Target: pyridoxamine 5'-phosphate oxidase-related FMN-binding protein from Aminomonas paucivorans

Target sequence: MRPPPLEGIPRVRQLLQTQRFAVLATEDPEGPYASLVGFAPREGLGVLVFATPRGTRKFGNLIRTGRGALLVDDRPASPEDLGDGAALTVLGEAREAPDREGARRVLLARHPLLEGFTASPGCALVELAVRRLLLVTRFQHVTVFAPEDLA

Starting minibinder sequence: SKELAELIVKIIYELQQGSKLTKEKVKQLISELKDLIRRGKVSPFLRNRAEDLIEFLEMILYSFENN

A model of the two together, with the target as the first chain:
């Protein structure tokens, strides 16, 4: 497992630095629950931030369990997506951001249209602390990384 | 339905590209998504994706309406 192929590290950084949306997987009492979120990484790429209304199912699941995953995908919706696309699964630990204003700044750098919403008391800012990353590229090559590999 | 899936893909693509959105465009997209959910028999999967997207667009709309 260590060290992973260095060729994949730049692609992992690229996905986290360029993609703005991901599928969030959470543990729900009725089984796995998937939802769509806009996210942004903190500097260093070891923490991902997103916003959600406090009353959402995804927020309740994250706070109750402390666990979540993000699937980040840059594959185009076209016949060529099997050739050049990549998918990144980020496994992590979730918490409401302890520094709300810092997390807000991180998110707004990528999602400026959320300025008003993130200022409201109804907005929860969530941090996902990265524990493992799984990169799938060209025809199902799978590579696993630790967050330390991105530093 | 096919129309809903196509609209979801289009909206995600536009958001990913950082396309400029006006308040009026955001309202239009929310209305179109809701209309398609209401008009057709929609699989639970497609409904969930549409509802996630509506939620995100409503967060944007809130920002336009509450400076």
């Amino acid at each position: 497992m260590r060290p992973p192929p260095l060729e994949g590290i730049p692609r992992v950084r690229q996905l986290l630095q360029t993609q703005r949306f991901a599928v969030l997987a959470t543990e729900d009492p009725e089984g796995p629950y998937a939802s769509l979120v806009g996210f942004a990484p903190r500097e260093g790429l070891g923490v991902l931030v997103f916003a959600t209304p406090r009353g959402t199912r995804k927020f309740g699941n994250l706070i109750r369990t402390g666990r979540g995953a993000l699937l980040v995908d840059d594959r185009p919706a076209s016949p060529e997506d099997l050739g050049d696309g990549a998918a990144l699964t980020v496994l992590g630990e979730a918490r409401e951001a302890p520094d709300r204003e810092g997390a807000r700044r991180v998110l707004l750098a990528r999602h400026p249209l959320l300025e008003g919403f993130t200022a409201s008391p109804g907005c929860a800012l969530v941090e996902l602390a990265v524990r493992r990353l799984l990169l799938v590229t060209r025809f199902q090559h799978v590579t696993v990384f630790a967050p330390e590999d991105l530093a | 339905s096919k129309e809903l899936a196509e609209l979801i893909v289009k909206i995600i693509y536009e958001l990913q590209q950082g396309s400029k959105l006006t308040k009026e465009k955001v309202k239009q997209l929310i209305s179109e998504l809701k209309d398609l959910i209401r008009r057709g028999k929609v699989s639970p999967f497609l409904r969930n994706r549409a509802e996630d997207l509506i939620e995100f667009l409503e967060m944007i709309l809130y920002s336009f309406e509450n400076n």

All structures and binding effects described here are computed, so however plausible they seem, none has been measured.

## Trial 1: positions 12 and 48

Q: Ile12, in the binder's first helix, rests against target Leu36, while Asn48, in its third helix, grazes target Tyr33. What do Ile12Phe and Asn48Lys do?

A: The design outperforms the start in silico and becomes the current lead. Phe12 reaches target Phe21 as well as Leu36. Lys48 lies along Tyr33 and hydrogen-bonds to the backbone of target Ala34, a bond that binder Arg49 gives up. Both larger side chains probably cover the target's strands better, though their contributions cannot be separated.

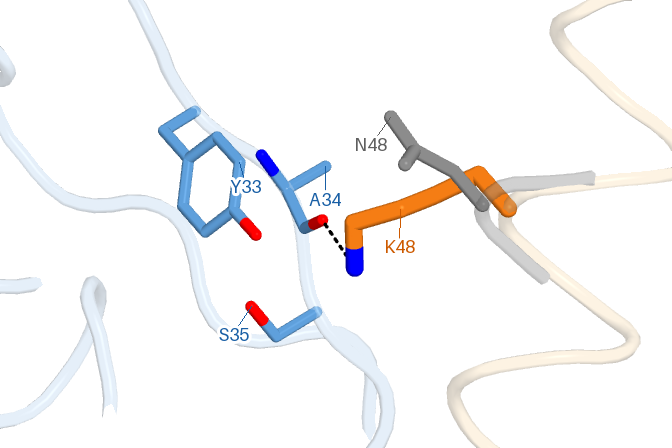
Asn48Lys near target Tyr33, Ala34 and Ser35, with the old side chain gray, the new one orange and target residues blue. In every panel, a dashed line is a polar contact in that particular model; only those that persist from model to model count as bonds in the text.

## Trial 2: positions 48, 53 and 60

Q: Binder Lys48 engages target Tyr33 and Ala34, and third-helix Leu53 and Ile60 touch target Leu36 and Leu113, respectively. How do Lys48Arg, Leu53Ile and Ile60Leu fare?

A: The modelled interface deteriorates sharply. Arg48 hydrogen-bonds to Tyr33 but loses Ala34, Ile53 only brushes Leu36, and Leu60 adds target Leu114. Binder Gln16 and Leu21 also lose contacts. Charge and hydrophobicity are preserved, so side-chain shape may be the problem.

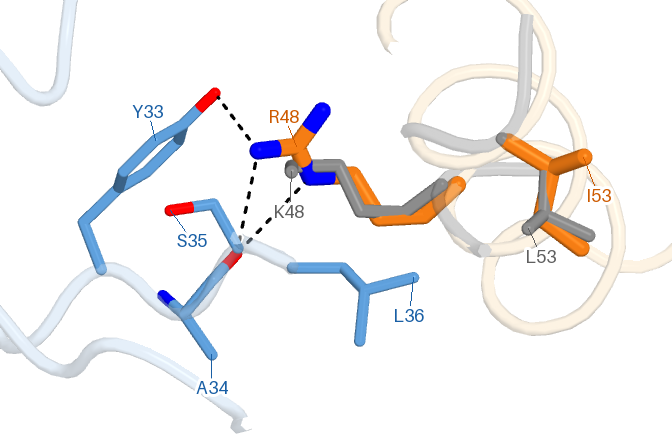
Lys48Arg and Leu53Ile beside target Tyr33, Ala34, Ser35 and Leu36.

## Trial 3: positions 12, 16 and 62

Q: Binder Phe12 covers target Phe21 and Leu36, first-helix Gln16 hydrogen-bonds to the backbone of target Thr18 and Arg20, and third-helix Tyr62 lies across target Gly116, Phe117 and Ser120. What follows from Phe12Leu, Gln16Lys and Tyr62Arg?

A: This variant underperforms the current lead by a wide margin in silico. Leu12 hardly reaches Leu36, Lys16 keeps only a bond from its own backbone to Arg20, and Arg62 retains just Phe117. Contacts thin out at all three sites, so no single edit can be blamed.

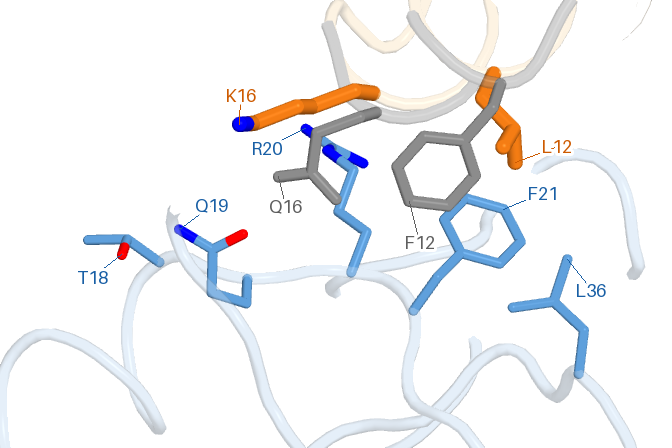
Gln16Lys and Phe12Leu with target Thr18, Gln19, Arg20, Phe21 and Leu36.

## Trial 4: positions 48, 52 and 56

Q: Along the binder's third helix, Lys48 meets target Tyr33 and Ala34, Asp52 touches target Ser35 and hydrogen-bonds to the Leu36 backbone, and Phe56 sits against target Phe21 and Leu114. What about Lys48Val, Asp52Tyr and Phe56Tyr?

A: The modelled interaction gets much weaker. The tyrosines do find new hydrogen bonds, Tyr52 to the backbone of target Gly38 and Tyr56 to target His111. However, the original bonds to Ala34 and Leu36 disappear, and binder Leu15, Leu53 and Met59 lose contacts. The added bulk may unseat the helix.

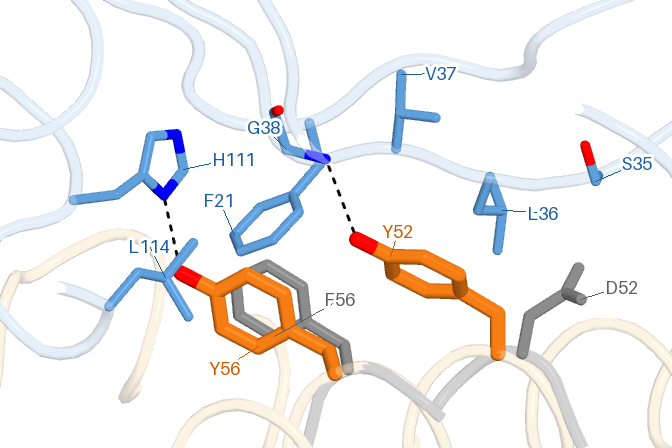
Asp52Tyr and Phe56Tyr among target Phe21, Ser35, Leu36, Gly38, His111 and Leu114.

## Trial 5: positions 59 and 60

Q: In the third helix, binder Met59 nestles among target Ala51, Pro53, Leu114 and Phe117, and Ile60 touches target Leu113. What happens with Met59Gln and Ile60Gly?

A: The design falls far short of the current lead in silico, and the prediction cannot place it reliably. Glutamine would bring a polar amide into greasy surroundings, while glycine removes a side chain and tends to destabilize helices. Either could be responsible.

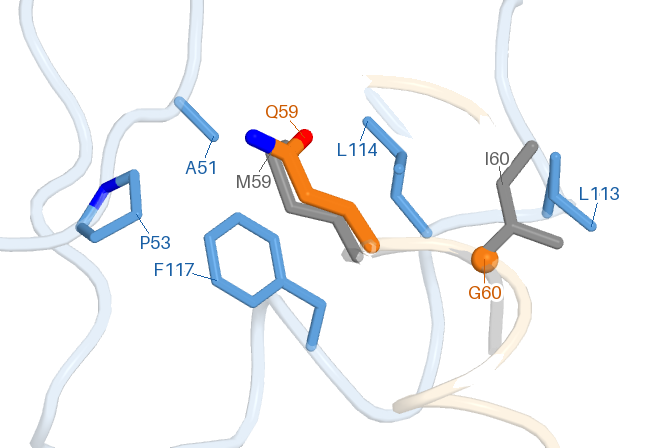
Met59Gln and Ile60Gly with target Ala51, Pro53, Leu113, Leu114 and Phe117.

## Trial 6: positions 21, 62 and 67

Q: Binder loop residue Leu21 touches target Leu113, Tyr62 spans target Gly116, Phe117 and Ser120, and terminal Asn67 meets Gly116. How does the model respond to Leu21Val, Tyr62His and Asn67Met?

A: The modelled interface deteriorates. Val21 still reaches Leu113, but His62 holds only Phe117, and Met67 just skims target Glu115. The smaller, more polar ring at 62 may cover this patch less well, although binder Gln16 and Leu53 lose contacts too.

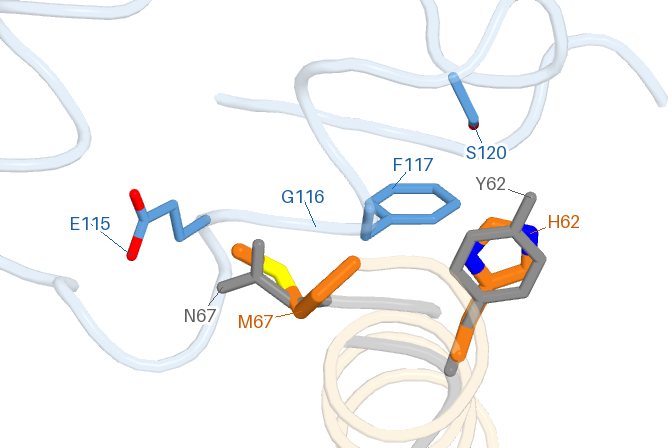
Tyr62His and Asn67Met near target Glu115, Gly116, Phe117 and Ser120.

## Trial 7: positions 15 and 16

Q: First-helix Leu15 leans on target Phe21 and bonds through its backbone to target Arg20, and binder Gln16 hydrogen-bonds to the same target loop. What comes of Leu15Met and Gln16Arg?

A: The modelled interaction gets weaker. Met15 preserves leucine's contacts, whereas Arg16 loses the hydrogen bonds and only grazes Arg20. Position 16 is the likelier cause, since a neutral amide that fits the loop gives way to a positive charge near a target arginine.

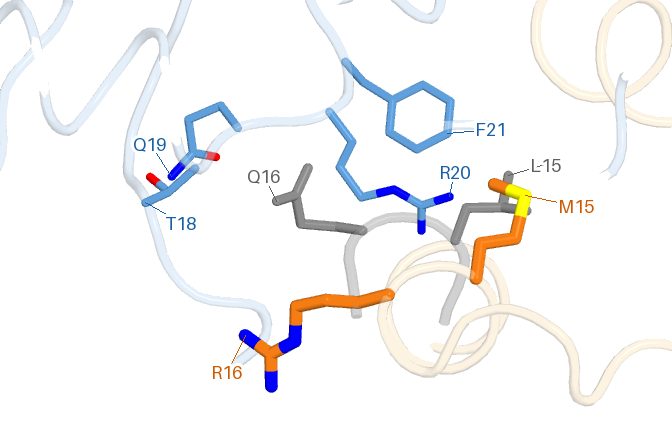
Gln16Arg and Leu15Met beside target Thr18, Gln19, Arg20 and Phe21.

## Trial 8: positions 11 and 45

Q: Neither Ile11 in the binder's first helix nor Phe45 in its third makes lasting contact with the target. What is the effect of Ile11Val and Phe45Ala?

A: The pair outperforms the current lead in silico, and both edits are carried forward. Val11 and Ala45 also stay clear of the target, so contacts do not explain the gain. Smaller side chains might help the binder's own helices settle.

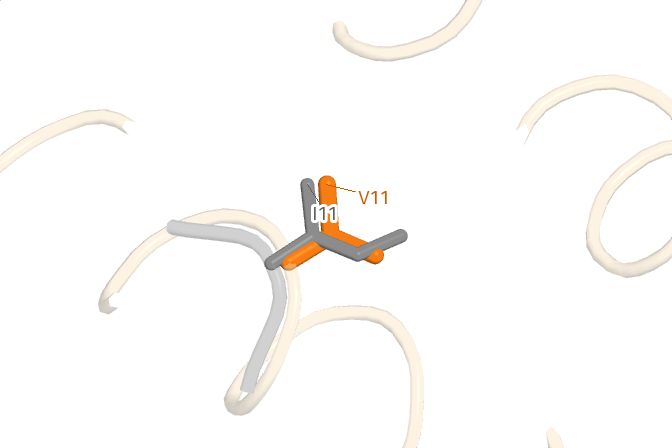
Ile11Val, with no target residue close enough to be drawn.

## Trial 9: positions 48 and 56

Q: Binder Lys48 holds target Tyr33 and the Ala34 backbone, and Phe56 bridges target Phe21 and Leu114. Where do Lys48Glu and Phe56Val lead?

A: To a far weaker modelled interaction. Glu48 loses touch with the target, and its carboxylate cannot donate a hydrogen bond as lysine does. Val56 keeps only Phe21, while binder Met59 comes away from target Ala51 and Leu114. The phenyl ring may help seat this neighbour.

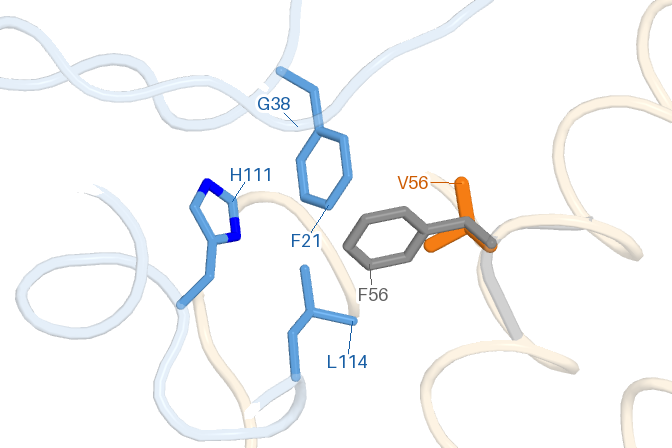
Phe56Val with target Phe21, Gly38, His111 and Leu114.

## Trial 10: positions 8, 64 and 67

Q: Binder Ile8, in the first helix, has no regular target partner. Third-helix Phe64 skims target Leu113, and Asn67 brushes target Glu115 and Gly116. What do Ile8Ala, Phe64Tyr and Asn67Ser bring?

A: The modelled interface improves, making this the current lead. Ala8 and Ser67 stay off the target, and Tyr64 remains marginal. Elsewhere, binder Phe56 gains target His111 while Leu21 loses Leu113. The edited residues' contacts offer no clear explanation, though a small shift in seating is possible.

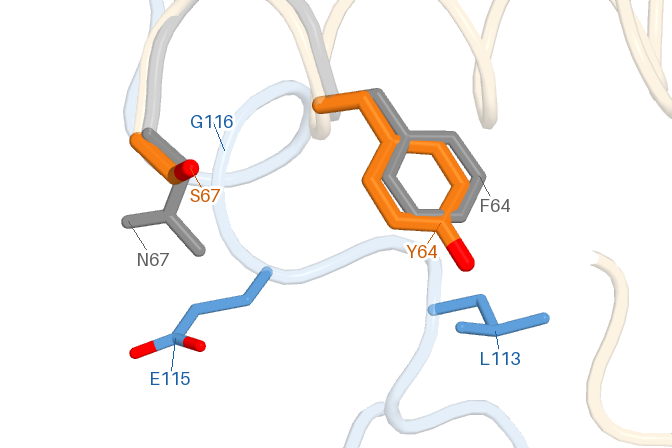
Asn67Ser and Phe64Tyr near target Leu113, Glu115 and Gly116.

## Trial 11: positions 16 and 62

Q: Binder Gln16 now hydrogen-bonds to target Gln19 and Arg20, and Tyr62 still covers target Gly116, Phe117 and Ser120. How do Gln16Met and Tyr62Asn compare?

A: They underperform the current lead in silico. Met16 reaches target Arg75 and keeps its backbone bond to Arg20, but cannot replace the amide's hydrogen bonds. Asn62 touches only Phe117, and binder Phe56 loses target His111. Lost polar bonds and reduced coverage could both contribute.

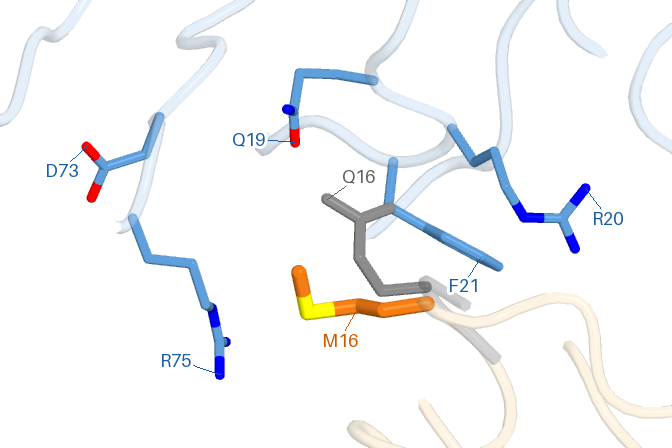
Gln16Met among target Gln19, Arg20, Phe21, Asp73 and Arg75.

## Trial 12: positions 12 and 20

Q: Binder Phe12 contacts target Phe21 and Leu36, and Lys20, in a binder loop, rests on target Leu113. What happens with Phe12Leu and Lys20Ala?

A: The modelled interaction is essentially unchanged, and the current lead stays. Leu12 keeps Phe21, while Ala20 leaves the target. New hydrogen bonds, from binder Gln16 to the Phe21 backbone and from Lys48 to target Ser35, may compensate. Leucine appears tolerable here, which suggests that trial 3 suffered mainly from its other edits or their combination.

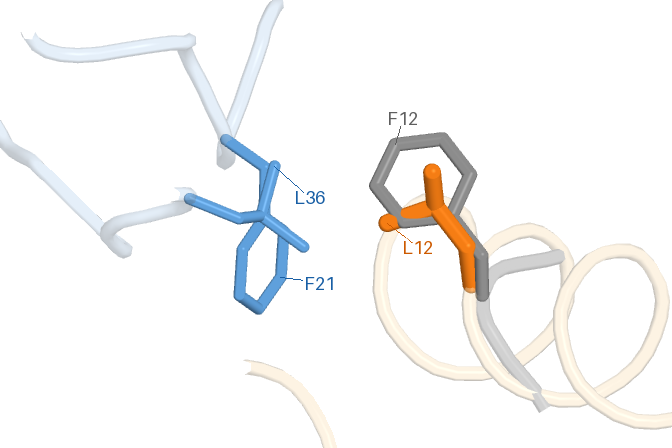
Phe12Leu beside target Phe21 and Leu36.

## Trial 13: positions 56 and 62

Q: Binder Phe56 sits among target Phe21, His111 and Leu114, with Tyr62 over target Gly116, Phe117 and Ser120. What results from Phe56Val and Tyr62Phe?

A: The modelled interface deteriorates. Phe62 keeps all of tyrosine's partners, so the hydroxyl seems unnecessary for those contacts. Val56 reaches only Phe21, and binder Met59 again loses target Ala51 and Leu114. This repeat of trial 9's pattern points to the missing ring at 56.

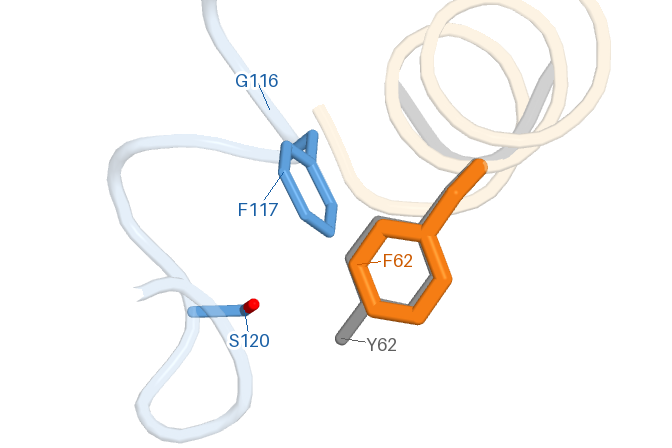
Tyr62Phe against target Gly116, Phe117 and Ser120.

## Trial 14: positions 16, 18 and 63

Q: Binder Gln16 bonds to target Gln19 and Arg20, and loop residue Gly18 grazes Arg20. Third-helix Ser63 hydrogen-bonds to the backbone of target Leu113, Gly116 and Phe117. What do Gln16Pro, Gly18Val and Ser63Ala do?

A: In silico, the variant underperforms badly, with no dependable binding arrangement. Proline can disrupt a helix, valine restricts a loop that glycine leaves flexible, and alanine lacks serine's hydroxyl. Any of these could matter.

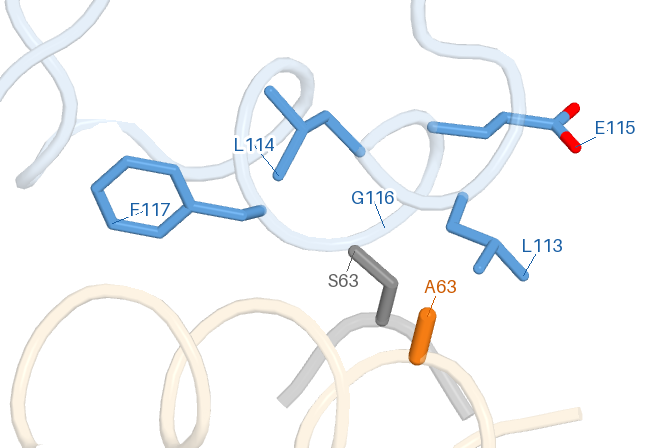
Ser63Ala with target Leu113, Leu114, Glu115, Gly116 and Phe117.

## Trial 15: positions 15, 20 and 62

Q: Binder Leu15 engages target Arg20 and Phe21, Lys20 touches target Leu113, and Tyr62 spans target Gly116, Phe117 and Ser120. How do Leu15Pro, Lys20Met and Tyr62Ile fare?

A: The modelled interaction weakens greatly. Pro15 scarcely meets Arg20, and neighbouring Gln16 loses its hydrogen bonds, suggesting that proline distorts the end of the first helix. Met20 makes no lasting contact, and Ile62 retains only Phe117, so hydrophobicity alone does not seem to replace the ring.

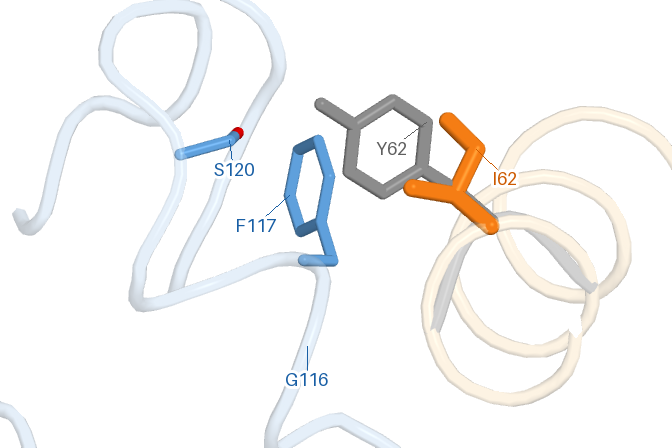
Tyr62Ile near target Gly116, Phe117 and Ser120.

## Trial 16: positions 11, 12 and 48

Q: Binder Val11 lies off the interface, Phe12 covers target Phe21 and Leu36, and Lys48 engages target Tyr33 and Ala34. What about restoring the starting residues with Val11Ile, Phe12Ile and Lys48Asn?

A: The design underperforms the current lead in silico. Neither Ile11 nor Ile12 holds a target contact, and Asn48 only brushes Tyr33. This agrees with trial 1, suggesting that reach at 12, 48 or both is useful.

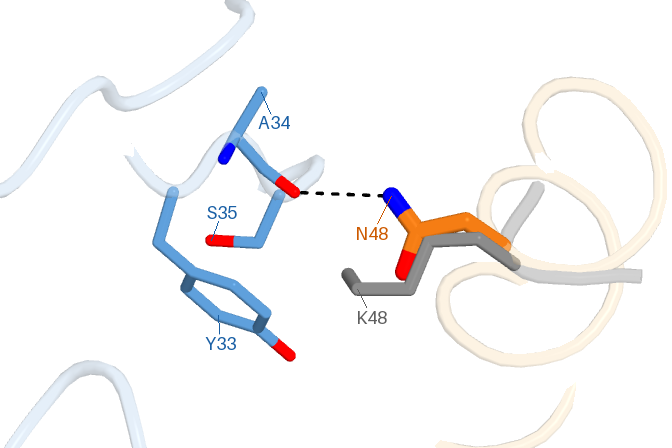
Lys48Asn beside target Tyr33, Ala34 and Ser35.

## Trial 17: positions 55 and 63

Q: Third-helix Glu55 lies against target Pro53 and forms a salt bridge with target Lys58, while binder Ser63 bonds to the target backbone around Gly116. What follows from Glu55Asp and Ser63Asp?

A: The modelled interface deteriorates severely, and the binder's placement becomes uncertain. Asp55 keeps the charge but may be too short for the salt bridge. Asp63 would force a larger, charged group into a snug site suited to a hydroxyl.

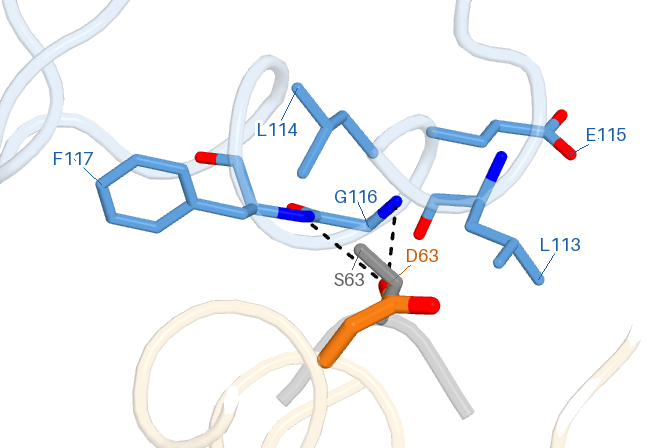
Ser63Asp with target Leu113, Leu114, Glu115, Gly116 and Phe117.

## Trial 18: positions 55 and 56

Q: Binder Glu55 pairs with target Lys58, and Phe56 contacts target Phe21, His111 and Leu114. What is the result of Glu55Tyr and Phe56Leu?

A: The modelled interaction gets much weaker, with no trustworthy complex to inspect. Tyrosine cannot supply the salt bridge, and leucine probably fills the hydrophobic site less fully than phenylalanine.

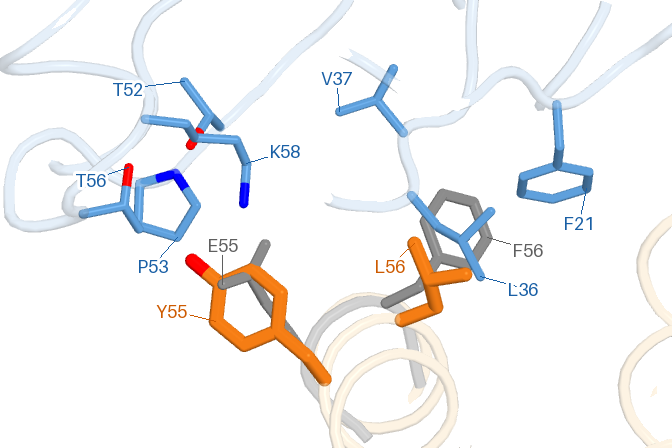
Phe56Leu and Glu55Tyr among target Phe21, Leu36, Pro53, Thr56 and Lys58.

## What this target wants

The best design comes from trial 10 and carries Ile8Ala, Ile11Val, Ile12Phe, Phe45Ala, Asn48Lys, Phe64Tyr and Asn67Ser. It far outperforms the start in silico, with a confidently predicted interface.

Final sequence: SKELAELAVKVFYELQQGSKLTKEKVKQLISELKDLIRRGKVSPALRKRAEDLIEFLEMILYSYENS

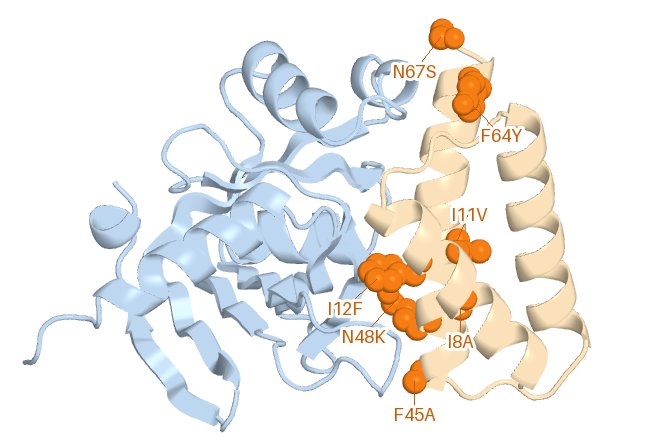
The whole final complex, with the target pale blue, the binder pale orange and side chains that differ from the start as orange spheres.

Because the edits came in groups, the preferences at individual positions are inferences. The binder's third helix carries most of the interface. The predictions favor hydrophobic side chains at its center: Phe56 against target Phe21, His111 and Leu114, Met59 against Ala51, Leu114 and Phe117, and Leu53 and Ile60 against Leu36 and Leu113. At binder position 62, they favor a six-membered aromatic ring across target Gly116, Phe117 and Ser120.

Around this center, they favor polar groups of the right length: Lys48 and Asp52 for the backbone of target Ala34 and Leu36, Glu55 for target Lys58, and a small Ser63 for the target backbone near Gly116. In the first helix, they favor Phe12 (or perhaps leucine) and Leu15 against target Phe21, with the Gln16 amide bonding to the target loop at Gln19 and Arg20. Smaller residues at 8, 11, 45 and 67 accompany predicted gains for reasons that remain unclear.

The predictions argue against shrinking binder positions 56 or 62, replacing Gln16, Lys48, Glu55 or Ser63, adding bulk at 52, making 59 polar, and placing proline or glycine in the contacting helices.